# Designing a minibinder against kinase-associated protein B

Target, kinase-associated protein B from Bacillales: MIQTGTMVTALYKTGKYIGQVVNIKNDKALVEVHAVLKHPDQGDLHQYKQSDVGFFHQRKALAFQEKTWAPLSTVSAYEGEVPLYDHSLQTALTALEDVLKQRGDEWSARSLMCLESLKKEYVSLR

Starting binder: QAKMDIKALLRRLRRNYYRYRRRYSRKDSYRRVEREFRRALRRLRRRARRQNPNMTQDDEDDLLEQEQEFDDQFEEYMDGVAEEDLERRRRQ

Modelled complex:
Amino acid sequence: MIQTGTMVTALYKTGKYIGQVVNIKNDKALVEVHAVLKHPDQGDLHQYKQSDVGFFHQRKALAFQEKTWAPLSTVSAYEGEVPLYDHSLQTALTALEDVLKQRGDEWSARSLMCLESLKKEYVSLR
Amino acid sequence: QAKMDIKALLRRLRRNYYRYRRRYSRKDSYRRVEREFRRALRRLRRRARRQNPNMTQDDEDDLLEQEQEFDDQFEEYMDGVAEEDLERRRRQ
């Protein structure tokens, strides 16, 4: 039961967010971001996790109150507490870094470099 | 509804990518082309607002959807350019 005003989780370009539905059109929902649950992966979304075949895209998490259209198929009702955005972003960053450090391959090393650059951007926006 | 000839833009960005590649790495060349793409999106947004000064919230939501669609097309197109560039180097 997803309608305008519903709090949801939504997926957008490998990131996962908590947000509020502010519009619904066809098979998409416009979601206003309130928190980050999963930081987006770095690198190419359409090529395998390979460092030598695509551009290695740096990908920022959606900002607080940023709106994005997401397919309804990736949207689920959310009834939990909503963490403060800054805390959620830091938690999501740390979680992704831990996964990448454990993975330990070249793709992960390049991803970690992107995240270090993004951290500087996130701090300067505060 | 704002208009942008996305196919012509992408072809121009590909040409510019290879011009940059004469002096810059793949990463730096892509970042320069991405900046040009972002500027084109900003011009599209400004033009849309000038041509429709009475934009409703639904109009703004539709414009965002269009921009996201163009962003997806840009990423997909440039992934193809990346493969093309790697293939050229392997043959040289």

All structures and binding outcomes here are computed predictions, not measurements.

## 1. Y18L + R26A + L64H

Binder Leu64 rests on target Lys67 and Trp69, Arg26 grazes target Gly54 and Phe55, and Tyr18 has no steady contact. What would you expect from Y18L + R26A + L64H?

Expect much stronger binding; this design becomes the running best. His64 stays against target Trp69 and hydrogen-bonds to the Lys67 backbone, while binder Asp58 picks up target Asn23 and Lys25. Leu18 and Ala26 make little or no contact. The new polar bonds may explain the gain, but no mutation can be credited alone.

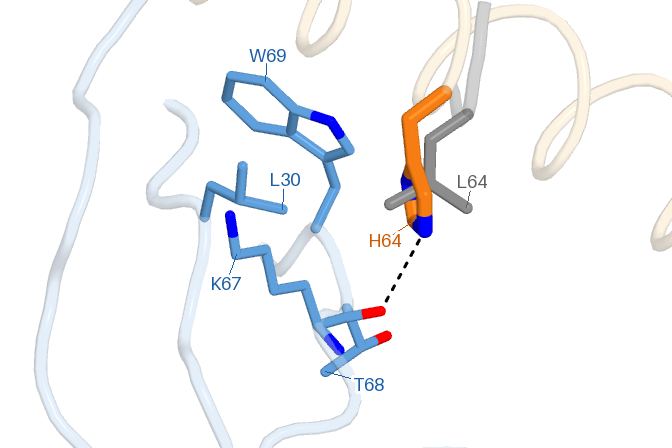
L64H near target Lys67 and Trp69, with the old side chain gray, the new one orange and target residues blue. The close-ups each come from a single predicted structure, whose polar contacts are dashed; only those that persist from model to model count as bonds in the text.

## 2. K27E + E65M

Binder Lys27 lies against target Phe55; Glu65 pairs with target Lys28 and touches Trp69. Briefly: K27E + E65M and binding?

Predicted binding improves, and both mutations carry forward. Glu27 keeps the Phe55 contact, while Met65 trades the salt bridge for packing against Lys28 and Trp69. A flexible, nonpolar chain may suit the lysine's stem and the tryptophan's ring.

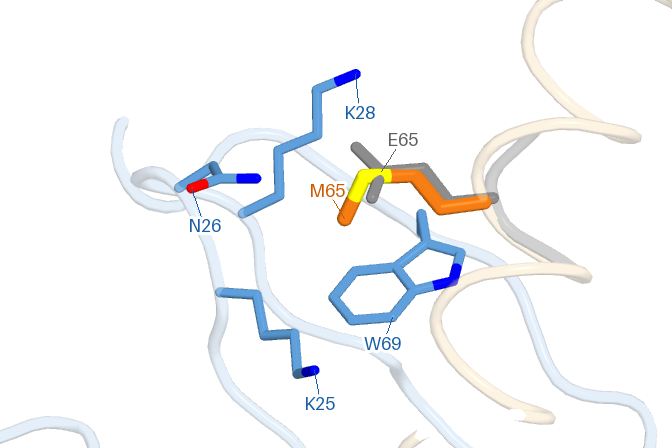
E65M beside target Lys28 and Trp69.

## 3. M65Y + A82H

Binder Met65 contacts target Lys28 and Trp69, and Ala82 sits against target Gly54. Does M65Y + A82H cost us anything?

Yes, predicted binding falls sharply, so the running best stands. Both replacements keep the same partners. Their rings may fit less comfortably, though the contacts do not explain so large a loss.

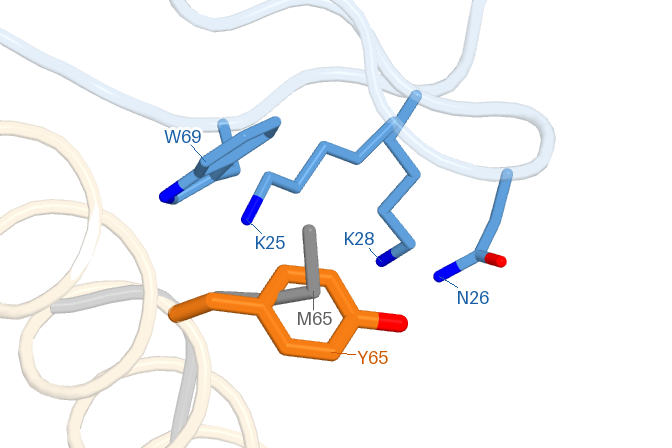
M65Y beside target Lys28 and Trp69.

## 4. E27D + E83R

Binder Glu27 touches target Phe55. Glu83 hydrogen-bonds to target Gln47 and the Gly54 backbone, close to the similarly charged Asp44. What does E27D + E83R do to the strength of the complex?

Nothing notable is predicted, and neither mutation is kept. Asp27 still meets Phe55. Arg83 forms a salt bridge with Asp44 but gives up both hydrogen bonds, possibly an even trade.

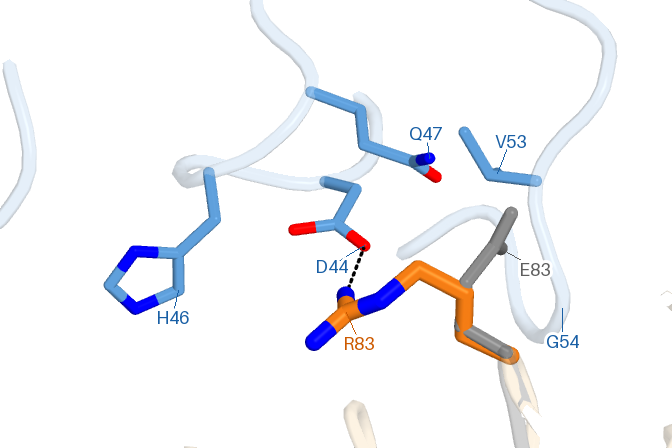
E83R near target Asp44, Gln47 and Gly54.

## 5. E83R + L86Q

Binder Glu83 bonds to target Gln47 and Gly54, while Leu86 covers target Val53 and Gly54. What would you expect from E83R + L86Q?

Expect roughly unchanged binding, leaving the running best in place. Arg83 engages target Asp44 and Gln47, and Gln86 hydrogen-bonds to target Asp52 and the Val53 and Gly54 backbone. These bonds may only repay the cost of displacing water.

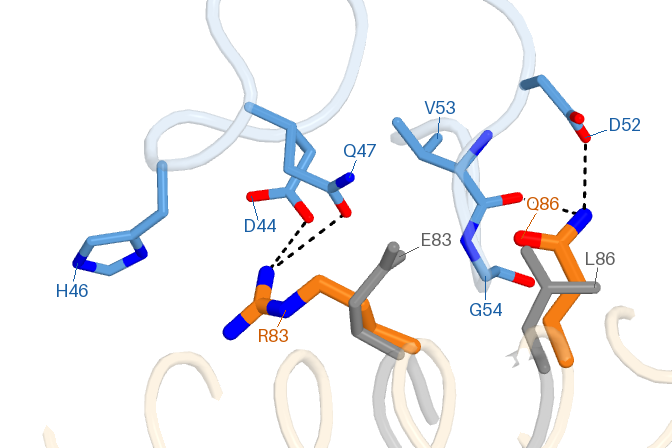
E83R + L86Q near target Asp44, Gln47, Asp52 and Val53.

## 6. M65I + D72Y

Binder Met65 leans on target Lys28 and Trp69, and Asp72 forms a salt bridge with target Lys13. In short, how does M65I + D72Y affect binding?

It badly impairs predicted binding and is dropped. Ile65 keeps its partners, while Tyr72 lies against target Tyr12 and Lys13 without the salt bridge. The lost charge pair is a plausible cause, though branched isoleucine may also fit poorly.

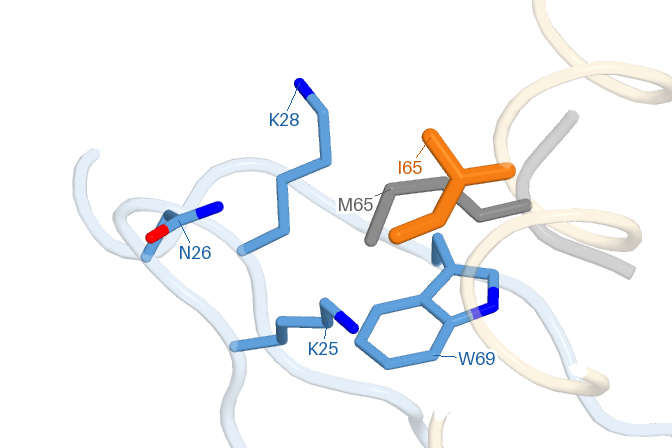
M65I beside target Lys28 and Trp69.

## 7. E69Q + R90K

Binder Glu69 pairs with target Lys28, and Arg90 holds target Asp52 by both side chain and backbone. Does E69Q + R90K cost any binding?

No, predicted binding holds, though the running best stays. Gln69 only brushes Lys28, and Lys90 keeps the salt bridge without the backbone bond. Both lost interactions appear dispensable.

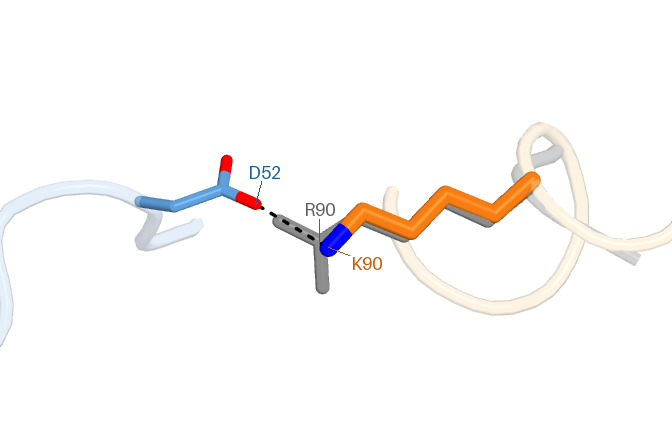
R90K beside target Asp52.

## 8. Q57D + E75Q

Binder Gln57 skims target Lys67; Glu75 forms salt bridges with target Lys13 and Arg59 and touches His57. What does Q57D + E75Q do to the complex?

It is predicted to weaken it, and is discarded. Asp57 has no lasting contact, and Gln75 only grazes Lys13. Because glutamine is about glutamate's size, the missing charge is the likely cause.

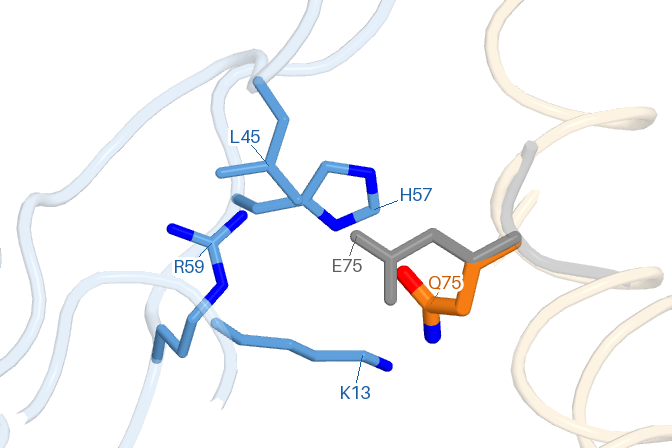
E75Q near target Lys13, His57 and Arg59.

## 9. E76D + L86F

Binder Glu76 rests on target His46, and Leu86 on target Val53 and Gly54. What would you expect from E76D + L86F?

Expect about the same binding; neither mutation is adopted. Phe86 also reaches target Asp52, but Asp76 nearly lets go of His46 and binder Ala82 leaves Gly54. These shifts may cancel.

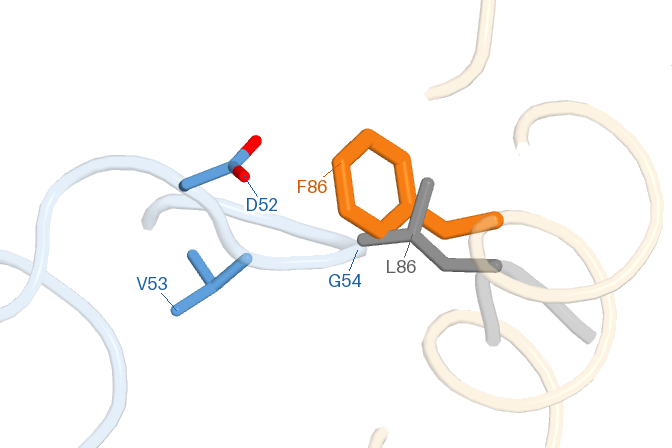
L86F beside target Asp52, Val53 and Gly54.

## 10. E75K + A82V

Binder Glu75 bridges target Lys13 and Arg59, and Ala82 meets target Gly54. Briefly: E75K + A82V and binding?

Predicted binding suffers greatly, so the running best stands. Lys75 loses steady contact with the target, and Val82 merely brushes target Phe55. A positive charge is probably repelled by the two basic residues, and valine may add to the damage.

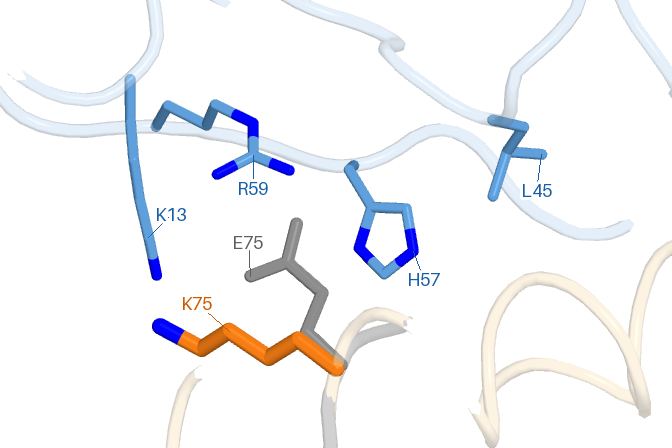
E75K near target Lys13 and Arg59.

## 11. E75D + R90P

Binder Glu75 pairs with target Lys13 and Arg59, and Arg90 with target Asp52. Does E75D + R90P cost us anything?

Yes, predicted binding drops, and the design is set aside. Asp75 retains Lys13 but misses Arg59, suggesting that reach matters alongside charge. Pro90 loses contact and may disturb the helix end, although binder Arg91 takes over the Asp52 bridge.

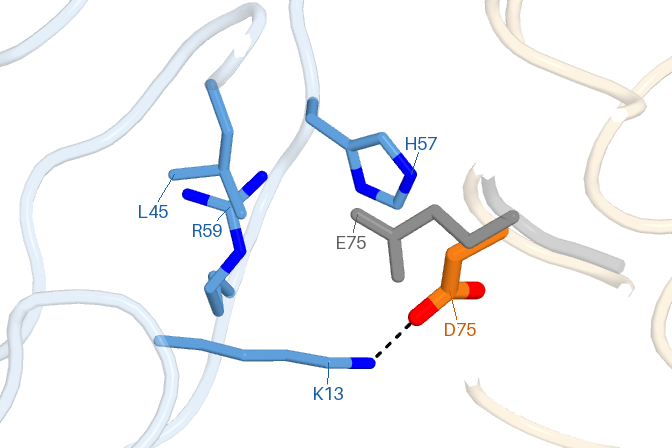
E75D near target Lys13 and Arg59.

## 12. E67I + E83N

Binder Glu67 has no steady target partner. Glu83 bonds to target Gln47 and Gly54 beside the acidic Asp44. What does E67I + E83N do to the strength of the complex?

It strengthens the modelled complex, giving a new running best. Asn83 loses Gln47 but hydrogen-bonds to Asp44 and the Gly54 backbone. Easing repulsion while keeping that backbone bond, which arginine lost, may explain the gain. Ile67 makes no contact but could contribute indirectly.

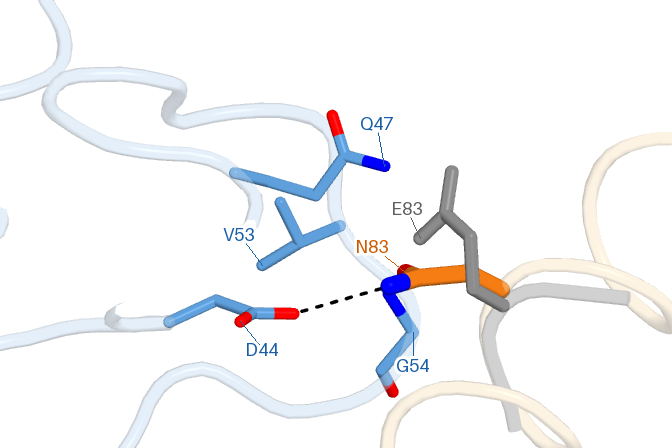
E83N near target Asp44, Gln47 and Gly54.

## 13. Q68E + D79E

Binder Gln68 hydrogen-bonds to target Thr68 and the Trp69 backbone; Asp79 bonds to target His57 near Asp44. What would you expect from Q68E + D79E?

Expect weaker binding, so neither is kept. Those bonds persist and Glu79 adds one to target His46, while binder Arg31 leaves target Phe55. The contacts offer no clear explanation.

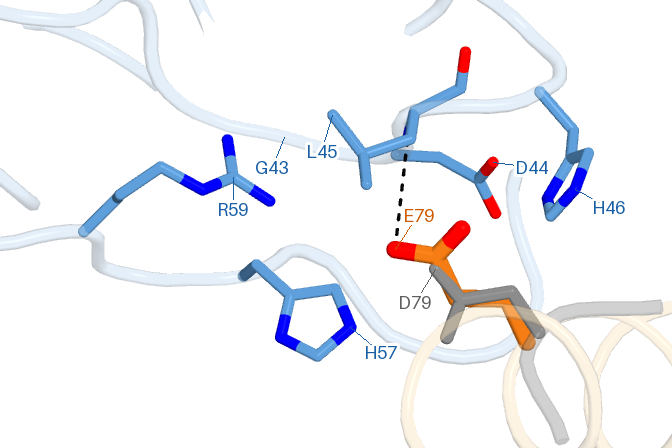
D79E near target Asp44, His46 and His57.

## 14. D62P + E75R + E76K

Binder Asp62 pairs with target Lys25, Glu75 bridges target Lys13 and Arg59, and Glu76 touches target His46. In brief, how does D62P + E75R + E76K affect binding?

It severely impairs predicted binding and is dropped. Those salt bridges vanish, Arg75 touches only target His57, and Lys76 scarcely reaches His46. Charge reversal and a proline within the helix could both contribute.

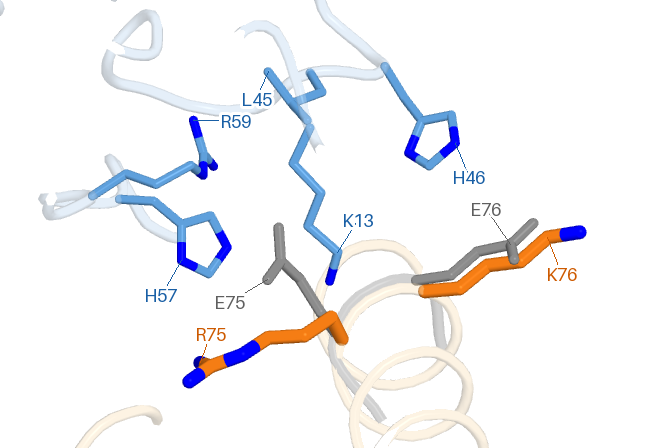
E75R + E76K near target Lys13, His46, His57 and Arg59.

## 15. Y24N + E76D

Binder Tyr24 sits in a loop without steady target contact, and Glu76 lies against target His46. Does Y24N + E76D cost any binding?

No cost is predicted, nor any gain, so the running best stays. Asn24 remains unengaged and Asp76 still meets His46, suggesting that either acid serves here.

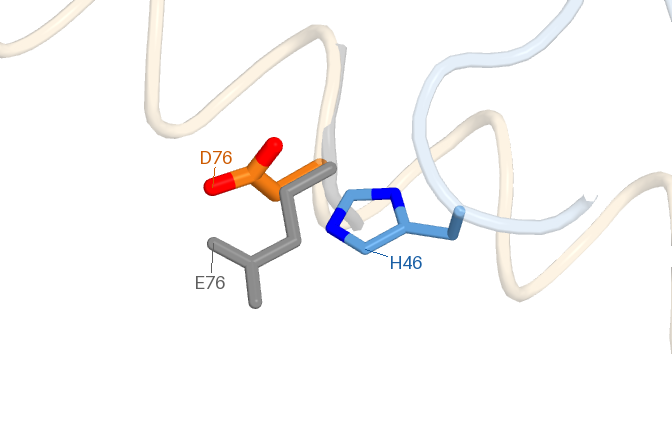
E76D beside target His46.

## 16. H64W + Q68I

Binder His64 hydrogen-bonds to the target's Lys67 backbone, and Gln68 to target Thr68 and the Trp69 backbone. What does H64W + Q68I do to the complex?

It weakens the modelled complex and is not retained. Trp64 keeps the backbone bond but loses packing against Lys67. Ile68 touches Trp69, yet its side chain cannot make glutamine's hydrogen bonds, a likely source of the loss.

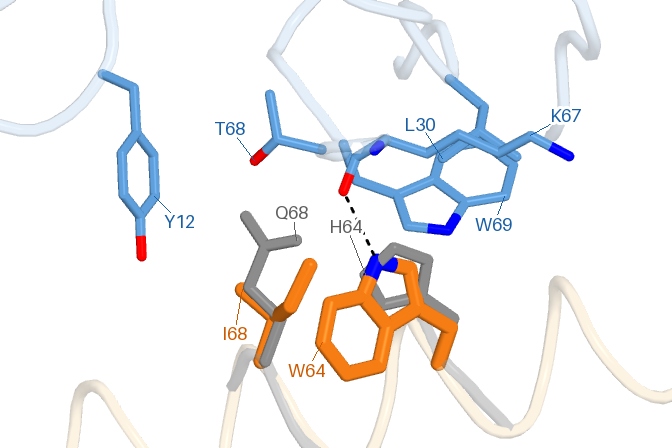
H64W + Q68I near target Lys67, Thr68 and Trp69.

## 17. E76S + A82L + R90H

Binder Glu76, Ala82 and Arg90 contact target His46, Gly54 and Asp52, respectively. What would you expect from E76S + A82L + R90H?

Expect weaker binding; the running best stands. Ser76 and His90 hardly reach their partners. Leu82 adds target Phe55, but binder Glu75 and Asp79 lose their packing against target His57. The losses probably outweigh the added contact.

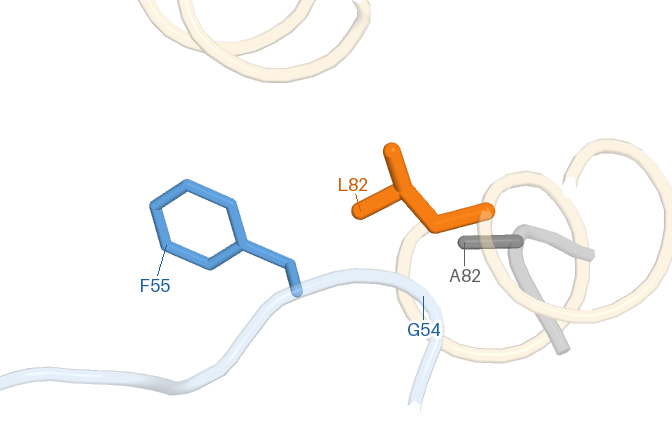
A82L beside target Gly54 and Phe55.

## What this target wants from a binder

Design 12 is the overall best, predicted to bind far more strongly than the start through a confidently modelled interface. It carries Y18L + R26A + K27E + L64H + E65M + E67I + E83N.

Final binder: QAKMDIKALLRRLRRNYLRYRRRYSAEDSYRRVEREFRRALRRLRRRARRQNPNMTQDDEDDLHMQIQEFDDQFEEYMDGVANEDLERRRRQ

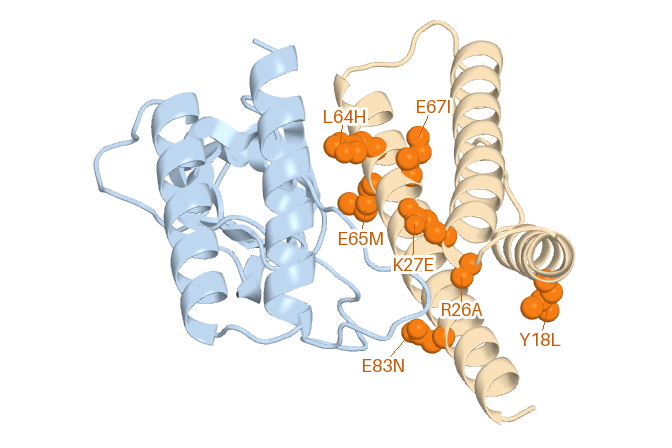
The final complex, with the target pale blue, the binder pale orange and side chains that differ from the start as orange spheres.

The predictions favor an interface carried by the binder's third helix, with acids facing the target's basic residues: Asp58 and Asp62 at target Lys25, Asp72 at target Lys13, and Glu75 between target Lys13 and Arg59. Glu75 has the most support, since every design replacing it loses predicted binding, though always alongside other mutations.

Around target Lys67 to Trp69, they favor hydrogen bonds from binder Asp61, His64 and Gln68, with flexible, nonpolar Met65 alongside. Near target Asp44 and Gly54, they favor a small Ala82 and a neutral, polar Asn83. Binder Glu27, Tyr30 and Arg31 cover target Phe55 from the second helix, and binder positions 69, 76, 86 and 90 tolerate some substitutions.

The predictions argue against neutralizing, shortening or reversing binder Glu75. More tentatively, they disfavor removing the acid at 72, enlarging Ala82, replacing Gln68, putting a ring or branched chain at 65, and introducing proline into the binding helix.